Side-chain swaps in a minibinder against an Ecp2 domain protein

The target was the Ecp2 effector protein domain-containing protein from Pleosporaceae.

Target sequence: MYMLKHAMILRWALLTLASPLQIPFTAPSKEPLGLSTRANPFACPANKLHNPTVTEWNWALNTYCSHHTPARIASDSPLVFTYQLTAFDKKPIKWVFKVWIDDEMREVRGGVGKPTKYSFELDKELCKRKFMDMVTEGKGGGMPKVVCEVGKEKLFRGGSYRDWVVKERYGEAVWESRQLKGDK

Starting binder: MKKPVAVVIEEDGGDFVVYMEYDNGFRMLIDVFKKKKDAIKDAKELLKENPEFKGYYKKNKWKKIK

Modelled complex:
């Protein structure tokens, strides 16, 4: 799963880290003396710069959803692909997209079923929508903190969530996109 | 809504994944480790800084199909 390497390198050339190096000396306003910065509450922590931009993550997401769907997702047949991206710190980073079924809790829906193979059809639209819920604040299950800001850039920090596939009402579908540190 | 409530470690494919879990069930990735002890250390630091959080460890594995 190495199809994105050339394109991602070129995409990174479009964005540079903006720096507020110009400090105009204009007379300070009479604002409260607590010039305690109106620090961006979504600013990336210093140790989270080894993450892809949302733009690069989204490009990889589009590749994942377009190239590998339609697919039937089953308890024993997850859809897992790993991409090599370029992190904001310019170093390579391995990144997973995974859609799978957590059948460990299949009795949650009433507790009477024996182990069965759960499955659902994953198409491109569903794939893109569910992963994009991670980066859309206040939607679906997304969280504001899975995206952080550095300059004008937004970095995707990784996450997962468990959801019912409403259309098919199977067990917990898990939508996961995160750094991979181990082997593929 | 959207309050962190727990630190969760999941074992997945040789990775030890540390998540911050929110009250709506969503999990934000904190870090990924190759060694269980490192993940536990990271989680303990988070729990020390946030004593109201619960801590969970979950081994992520597929069920056998007969």
């Amino acid at each position: 799963m190495y199809m994105l390497k050339h394109a991602m390198i070129l995409r990174w050339a479009l964005l540079t880290l903006a720096s507020p190096l110009q400090i105009p000396f204009t007379a300070p306003s009479k604002e409260p003396l607590g010039l305690s910065t109106r620090a961006n509450p979504f600013a990336c922590p210093a140790n989270k710069l080894h993450n892809p931009t949302v733009t690069e993550w989204n490009w990889a997401l589009n590749t994942y959803c377009s190239h590998h769907t339609p697919a039937r997702i089953a308890s024993d047949s997850p859809l897992v692909f790993t991409y090599q991206l370029t992190a904001f710190d310019k170093k390579p980073i391995k990144w997973v997209f995974k859609v799978w079924i957590d059948d460990e809790m299949r009795e949650v829906r009433g507790g009477v079923g024996k182990p069965t193979k759960y499955s659902f059809e994953l198409d491109k639209e569903l794939c893109k929508r569910k992963f994009m819920d991670m980066v859309t604040e206040g939607k679906g299950g997304g969280m504001p903190k899975v995206v952080c800001e550095v300059g004008k850039e937004k970095l995707f920090r990784g996450g997962s969530y468990r959801d019912w596939v409403v259309k098919e009402r199977y067990g917990e579908a898990v939508w996961e996109s995160r750094q991979l540190k181990g082997d593929k | 809504m959207k309050k962190p409530v727990a630190v969760v470690i999941e074992e997945d494919g040789g990775d030890f994944v540390v998540y911050m879990e929110y009250d709506n069930g969503f999990r934000m990735l904190i870090d990924v480790f190759k060694k269980k002890k490192d993940a536990i250390k990271d989680a303990k630091e988070l729990l020390k800084e946030n004593p109201e959080f619960k801590g969970y460890y979950k081994k992520n594995k597929w069920k056998k199909i007969k």

All structures and outcomes here were computed, and none was measured.

Variant 1 combined D15L and L29P. The binder's D15 had a salt bridge to target R178 and hydrogen bonds to the backbone of K181 and G182, while L29 paired backbone to backbone with target G158. My read of the prediction was a probable loss in affinity. No reliable pose emerged. Leucine cannot replace aspartate's polar bonds, and proline lacks the backbone NH used in strand pairing, so either could have hurt.

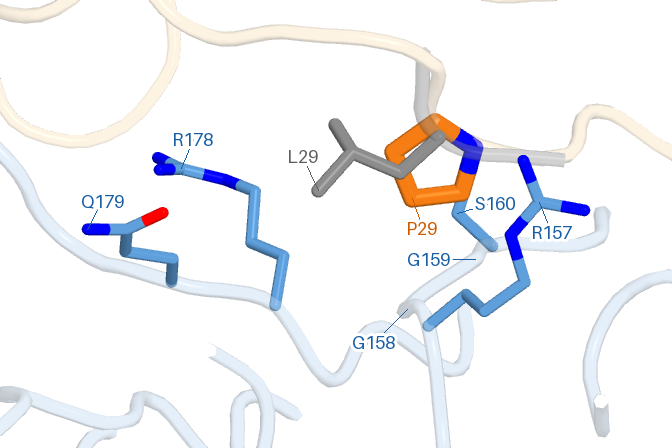
L29P overlaid on the earlier pose near target G158, with the old side chain gray, the new one orange and target residues blue. In every panel, a dashed line is a polar contact in that particular model; the text follows the consensus of the predictions, so the two can differ.

Variant 2 made D15T and V17T in the binder's second strand, where both original residues touched target R178. Modelled binding moved downward from the baseline, and the placement became uncertain. Threonine probably supplied neither the charge of D15 nor the fully nonpolar surface of V17.

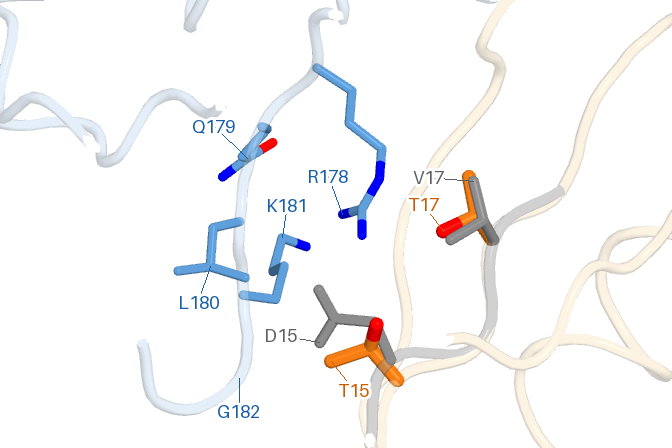
D15T and V17T overlaid on the earlier pose near target R178 and K181.

Variant 3 put larger side chains at the same sites facing target R178, with D15W and V17I. The predicted call was worse. The model found no convincing pose, and extra hydrophobic bulk apparently did not make up for the missing salt bridge.

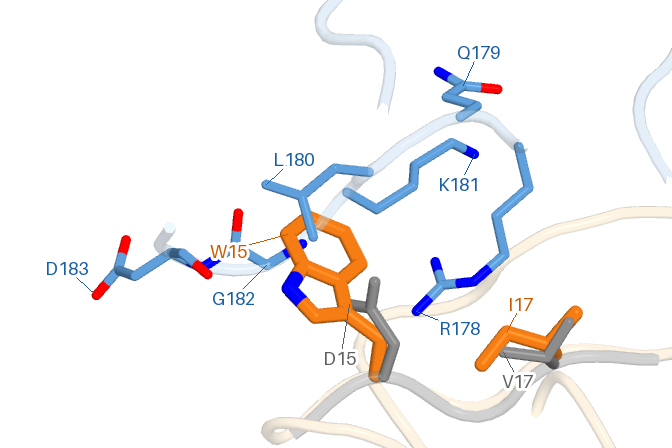
D15W and V17I overlaid on the earlier pose near target R178 to D183.

Variant 4 paired D15L with K34R, in a binder loop where K34 rested against target K181. Predicted affinity decreased, again without a dependable pose. Every variant so far had removed D15, which made that loss the common suspect, although it was never tested alone.

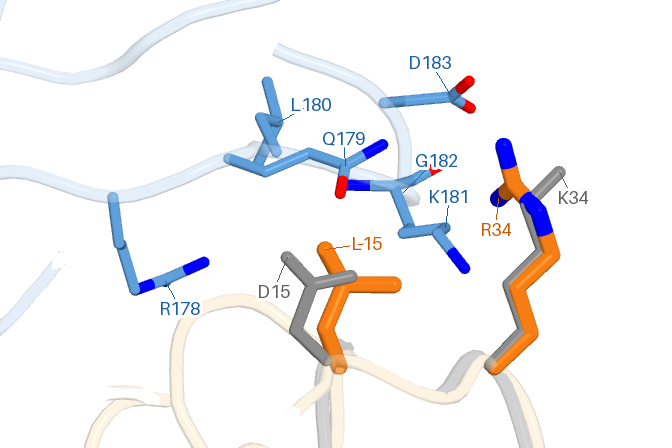
D15L and K34R overlaid on the earlier pose near target R178 and K181.

Variant 5 was K34L alone, replacing the lysine beside target K181. Its predicted affinity rose far above the baseline. The pose shifted, and L34 kept the K181 contact. Leucine probably suited the hydrocarbon stem of that lysine without bringing another positive charge near it. This became the baseline.

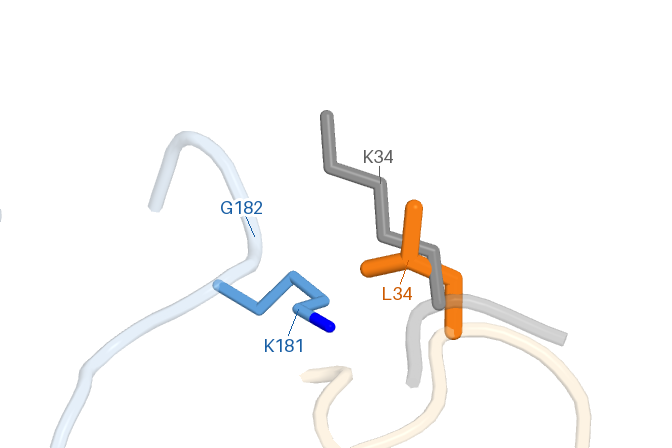
K34L beside target K181 and G182.

Variant 6 combined L29I and L34K, at the residues touching target G158 and K181 respectively. The binder showed a large loss in predicted affinity. In a shifted pose, I29 touched target G158 and R178 but lost its backbone pairing, and K34 only grazed the target. Binder D31 gained a salt bridge to target K48, while binder Y19 left target G159. Undoing K34L probably cost much, and the lost pairing may have added to it.

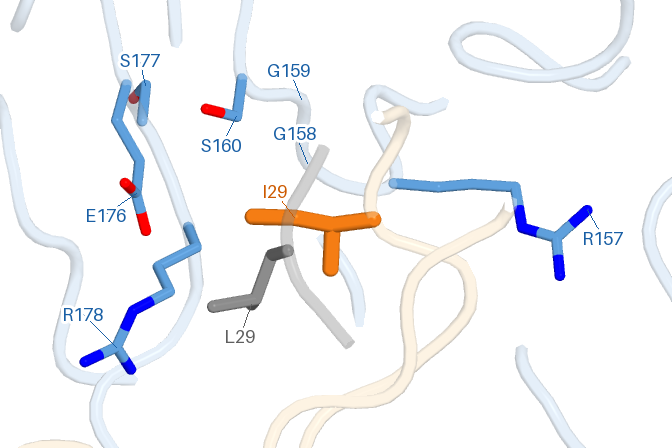
L29I near target G158 and R178.

Variant 7 tried L34F, where leucine lay against target K181. I read the prediction as a large drop in affinity. The binder could no longer be placed with confidence. Being hydrophobic was evidently not enough here, and the ring may have been too large or rigid.

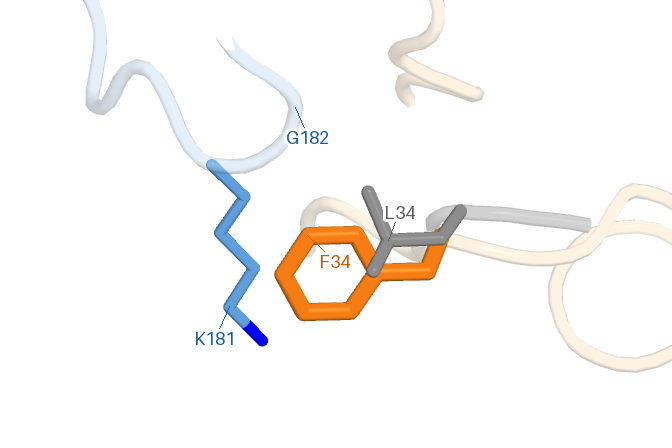
L34F beside target K181 and G182.

Variant 8 was D31L, at a third-strand aspartate that formed a salt bridge with target K181. Per the model, binding moved sharply downward. No trustworthy pose remained. Leucine had helped at position 34, but this position probably needed an acid to balance the nearby lysines.

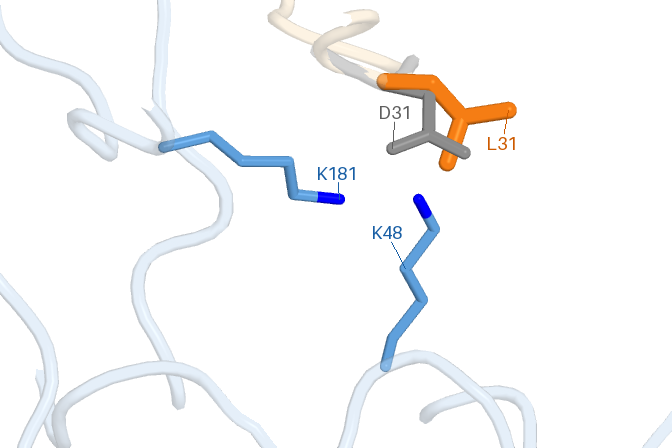
D31L overlaid on the earlier pose near target K48 and K181.

Variant 9 combined V17P and I30E. V17 leaned on target R178, and the backbone of I30 hydrogen-bonded to target K48. The computed call was better. Both contacts survived a shift in pose. Binder E21 gained a salt bridge to target R106 and binder L29 reached target R178, though binder R27 also came near the like charge of R106. Binder E10 moved clear of the acidic target E176. The new seating may explain the gain, and both swaps entered the baseline.

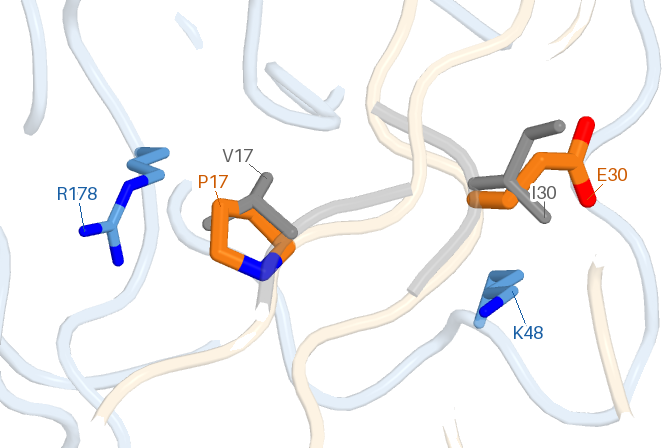
I30E and V17P with target K48 and R178.

Variant 10 made V8I and K58L. V8 just brushed target R106, while K58 had a salt bridge to target D102, touched E104 and sat near the positive R162. Predicted affinity increased. Neither new residue held a steady contact, and binder Y56 and W62 let go of target R106 and E104. Like-charge pairings also disappeared, between binder K58 and target R162 and between binder E10 and target D102. That relief may have helped, but the contacts gave no clear explanation. Both swaps were carried forward.

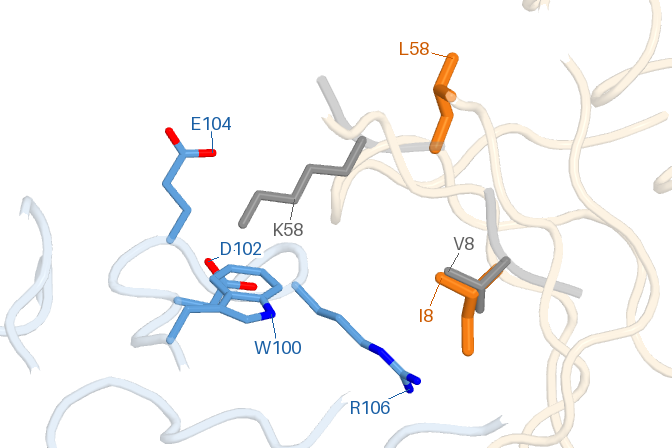
K58L and V8I near target D102, E104 and R106.

Variant 11 reverted two positions with E30I and L34K. E30 bonded to target K48 through its backbone, and L34 touched target K181. Modelled affinity sank far below the baseline. I30 kept the backbone bond, and K34 contacted target K181 and G182. Given variant 5, the returning positive charge was the likelier cause.

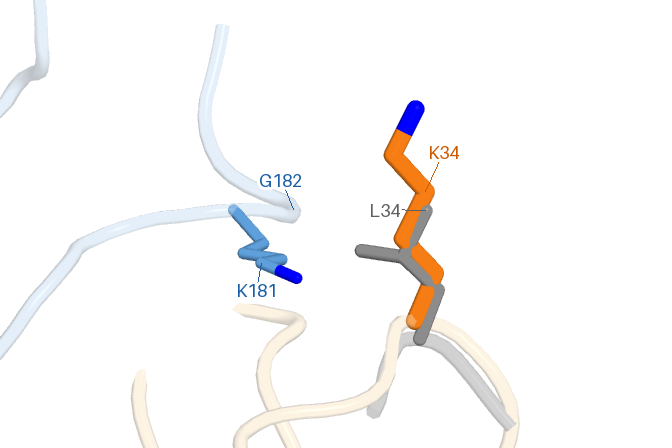
L34K beside target K181 and G182.

Variant 12 paired E30I, at the backbone contact with target K48, with D42E, at a helix position with no lasting target contact. The binder showed about the same predicted affinity, and the baseline stayed. The K48 bond persisted, as backbone bonds often can across side-chain changes, and E42 stayed off the target. This pointed toward L34K as the problem in variant 11, and tentatively toward V17P as the help in variant 9.

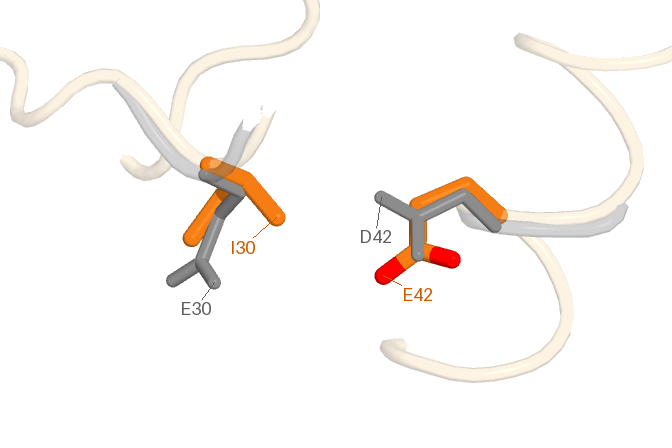
E30I and D42E, with no target residue close enough to be drawn.

Variant 13 combined P17V and R27E. P17 sat against target R178, and R27 paired with the backbone of target S160 near the positive R106 and R162. My read of the model was a large loss in affinity. It gave no reliable pose. An acid at position 27 looked attractive on charge alone, but any benefit was hidden, and the damage could have come from either swap.

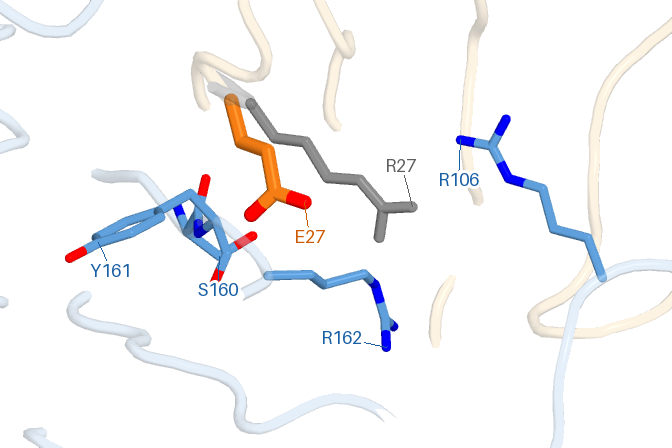
R27E overlaid on the earlier pose near target R106, S160 and R162.

Variant 14 made D15I and Y19W. D15 held target R178, K181 and G182, while Y19 lay over target G159 and S160 and hydrogen-bonded to E176. Computed binding moved steeply downward. I15 only skimmed target R178 and L180. W19 spread across target G159, S160, E176 and R178 but lost the hydrogen bond. Binder D31 gained a salt bridge to target K184, and binder E10 approached the like-charged target E176. Broader packing apparently could not replace the lost polar bonds.

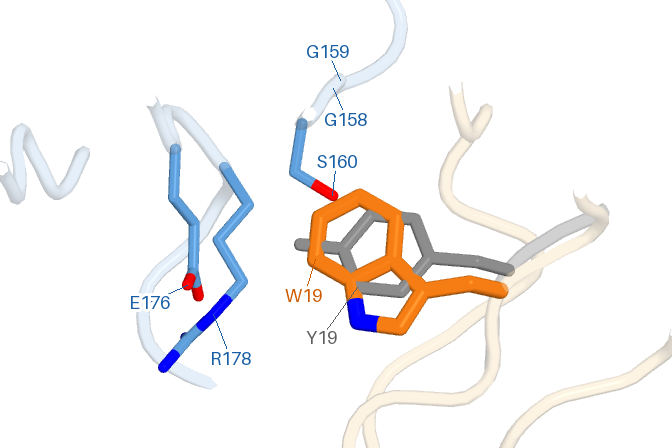
Y19W near target G159, S160, E176 and R178.

Variant 15 was E10K, at a first-strand glutamate that by then only lightly touched target R162. The predicted call was worse. K10 found no stable partner, though binder R27 settled against target S160. Even without a firm salt bridge, the acid may have helped offset the nearby arginines.

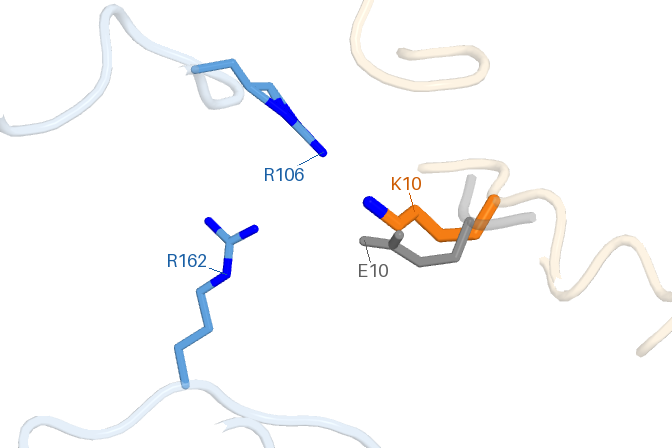
E10K near target R106 and R162.

Variant 16 was Y19L, replacing the ring that covered target G159 and S160 and bonded to E176. Predicted affinity decreased. L19 made no lasting contact, binder D15 lost its packing against target R178, and binder E10 neared target E176. Tyrosine probably fitted because it offered both a flat face for the exposed strand and a well-placed hydroxyl.

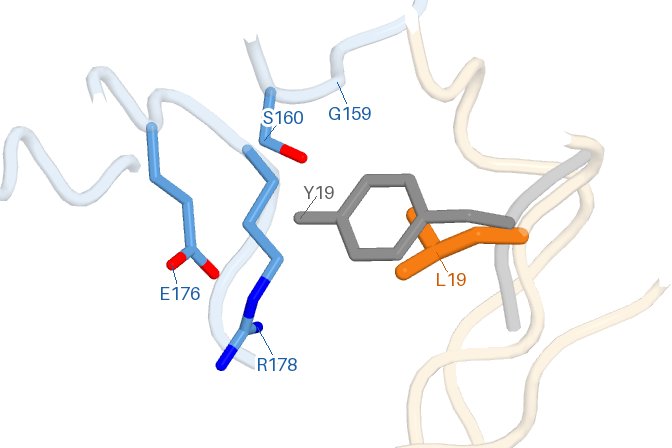
Y19L near target G159, S160 and E176.

The best design overall was variant 10, carrying V8I, V17P, I30E, K34L and K58L. It had a confidently modelled interface and was predicted to bind far better than the start.

Final binder: MKKPVAVIIEEDGGDFPVYMEYDNGFRMLEDVFLKKKDAIKDAKELLKENPEFKGYYLKNKWKKIK

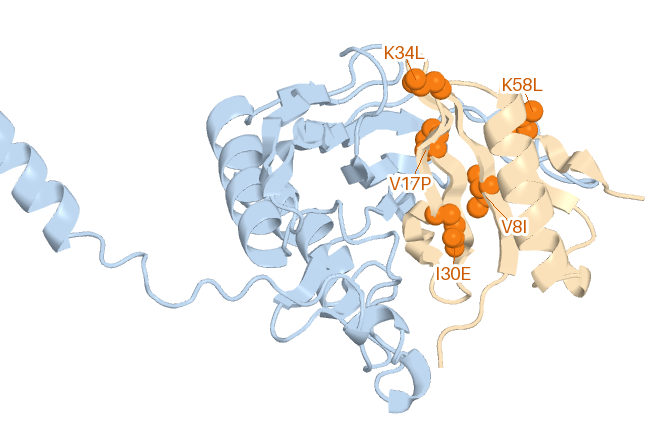
The final complex, with the target pale blue, the binder pale orange and the changed side chains as orange spheres.

The predictions favored a binder whose third strand paired with the target's backbone, R27 with S160 and L29 with G158. Beside that pairing, binder F26 lay against target M134 and Y161, M28 against target K145 and V146, and D12 formed salt bridges to target K98 and R178, though none of these three was varied.

Around target R178 and K181, the predictions favored aspartate at binder positions 15 and 31 and leucine at 34. They also favored tyrosine at 19, an acid over lysine at 10 and, less certainly, proline at 17. Position 30 appeared to accept either isoleucine or glutamate, and the salt bridge from 58 seemed dispensable. They argued against lysine or phenylalanine at 34, trading away the aspartates at 15 and 31, and swaps that threatened the strand pairing at 29.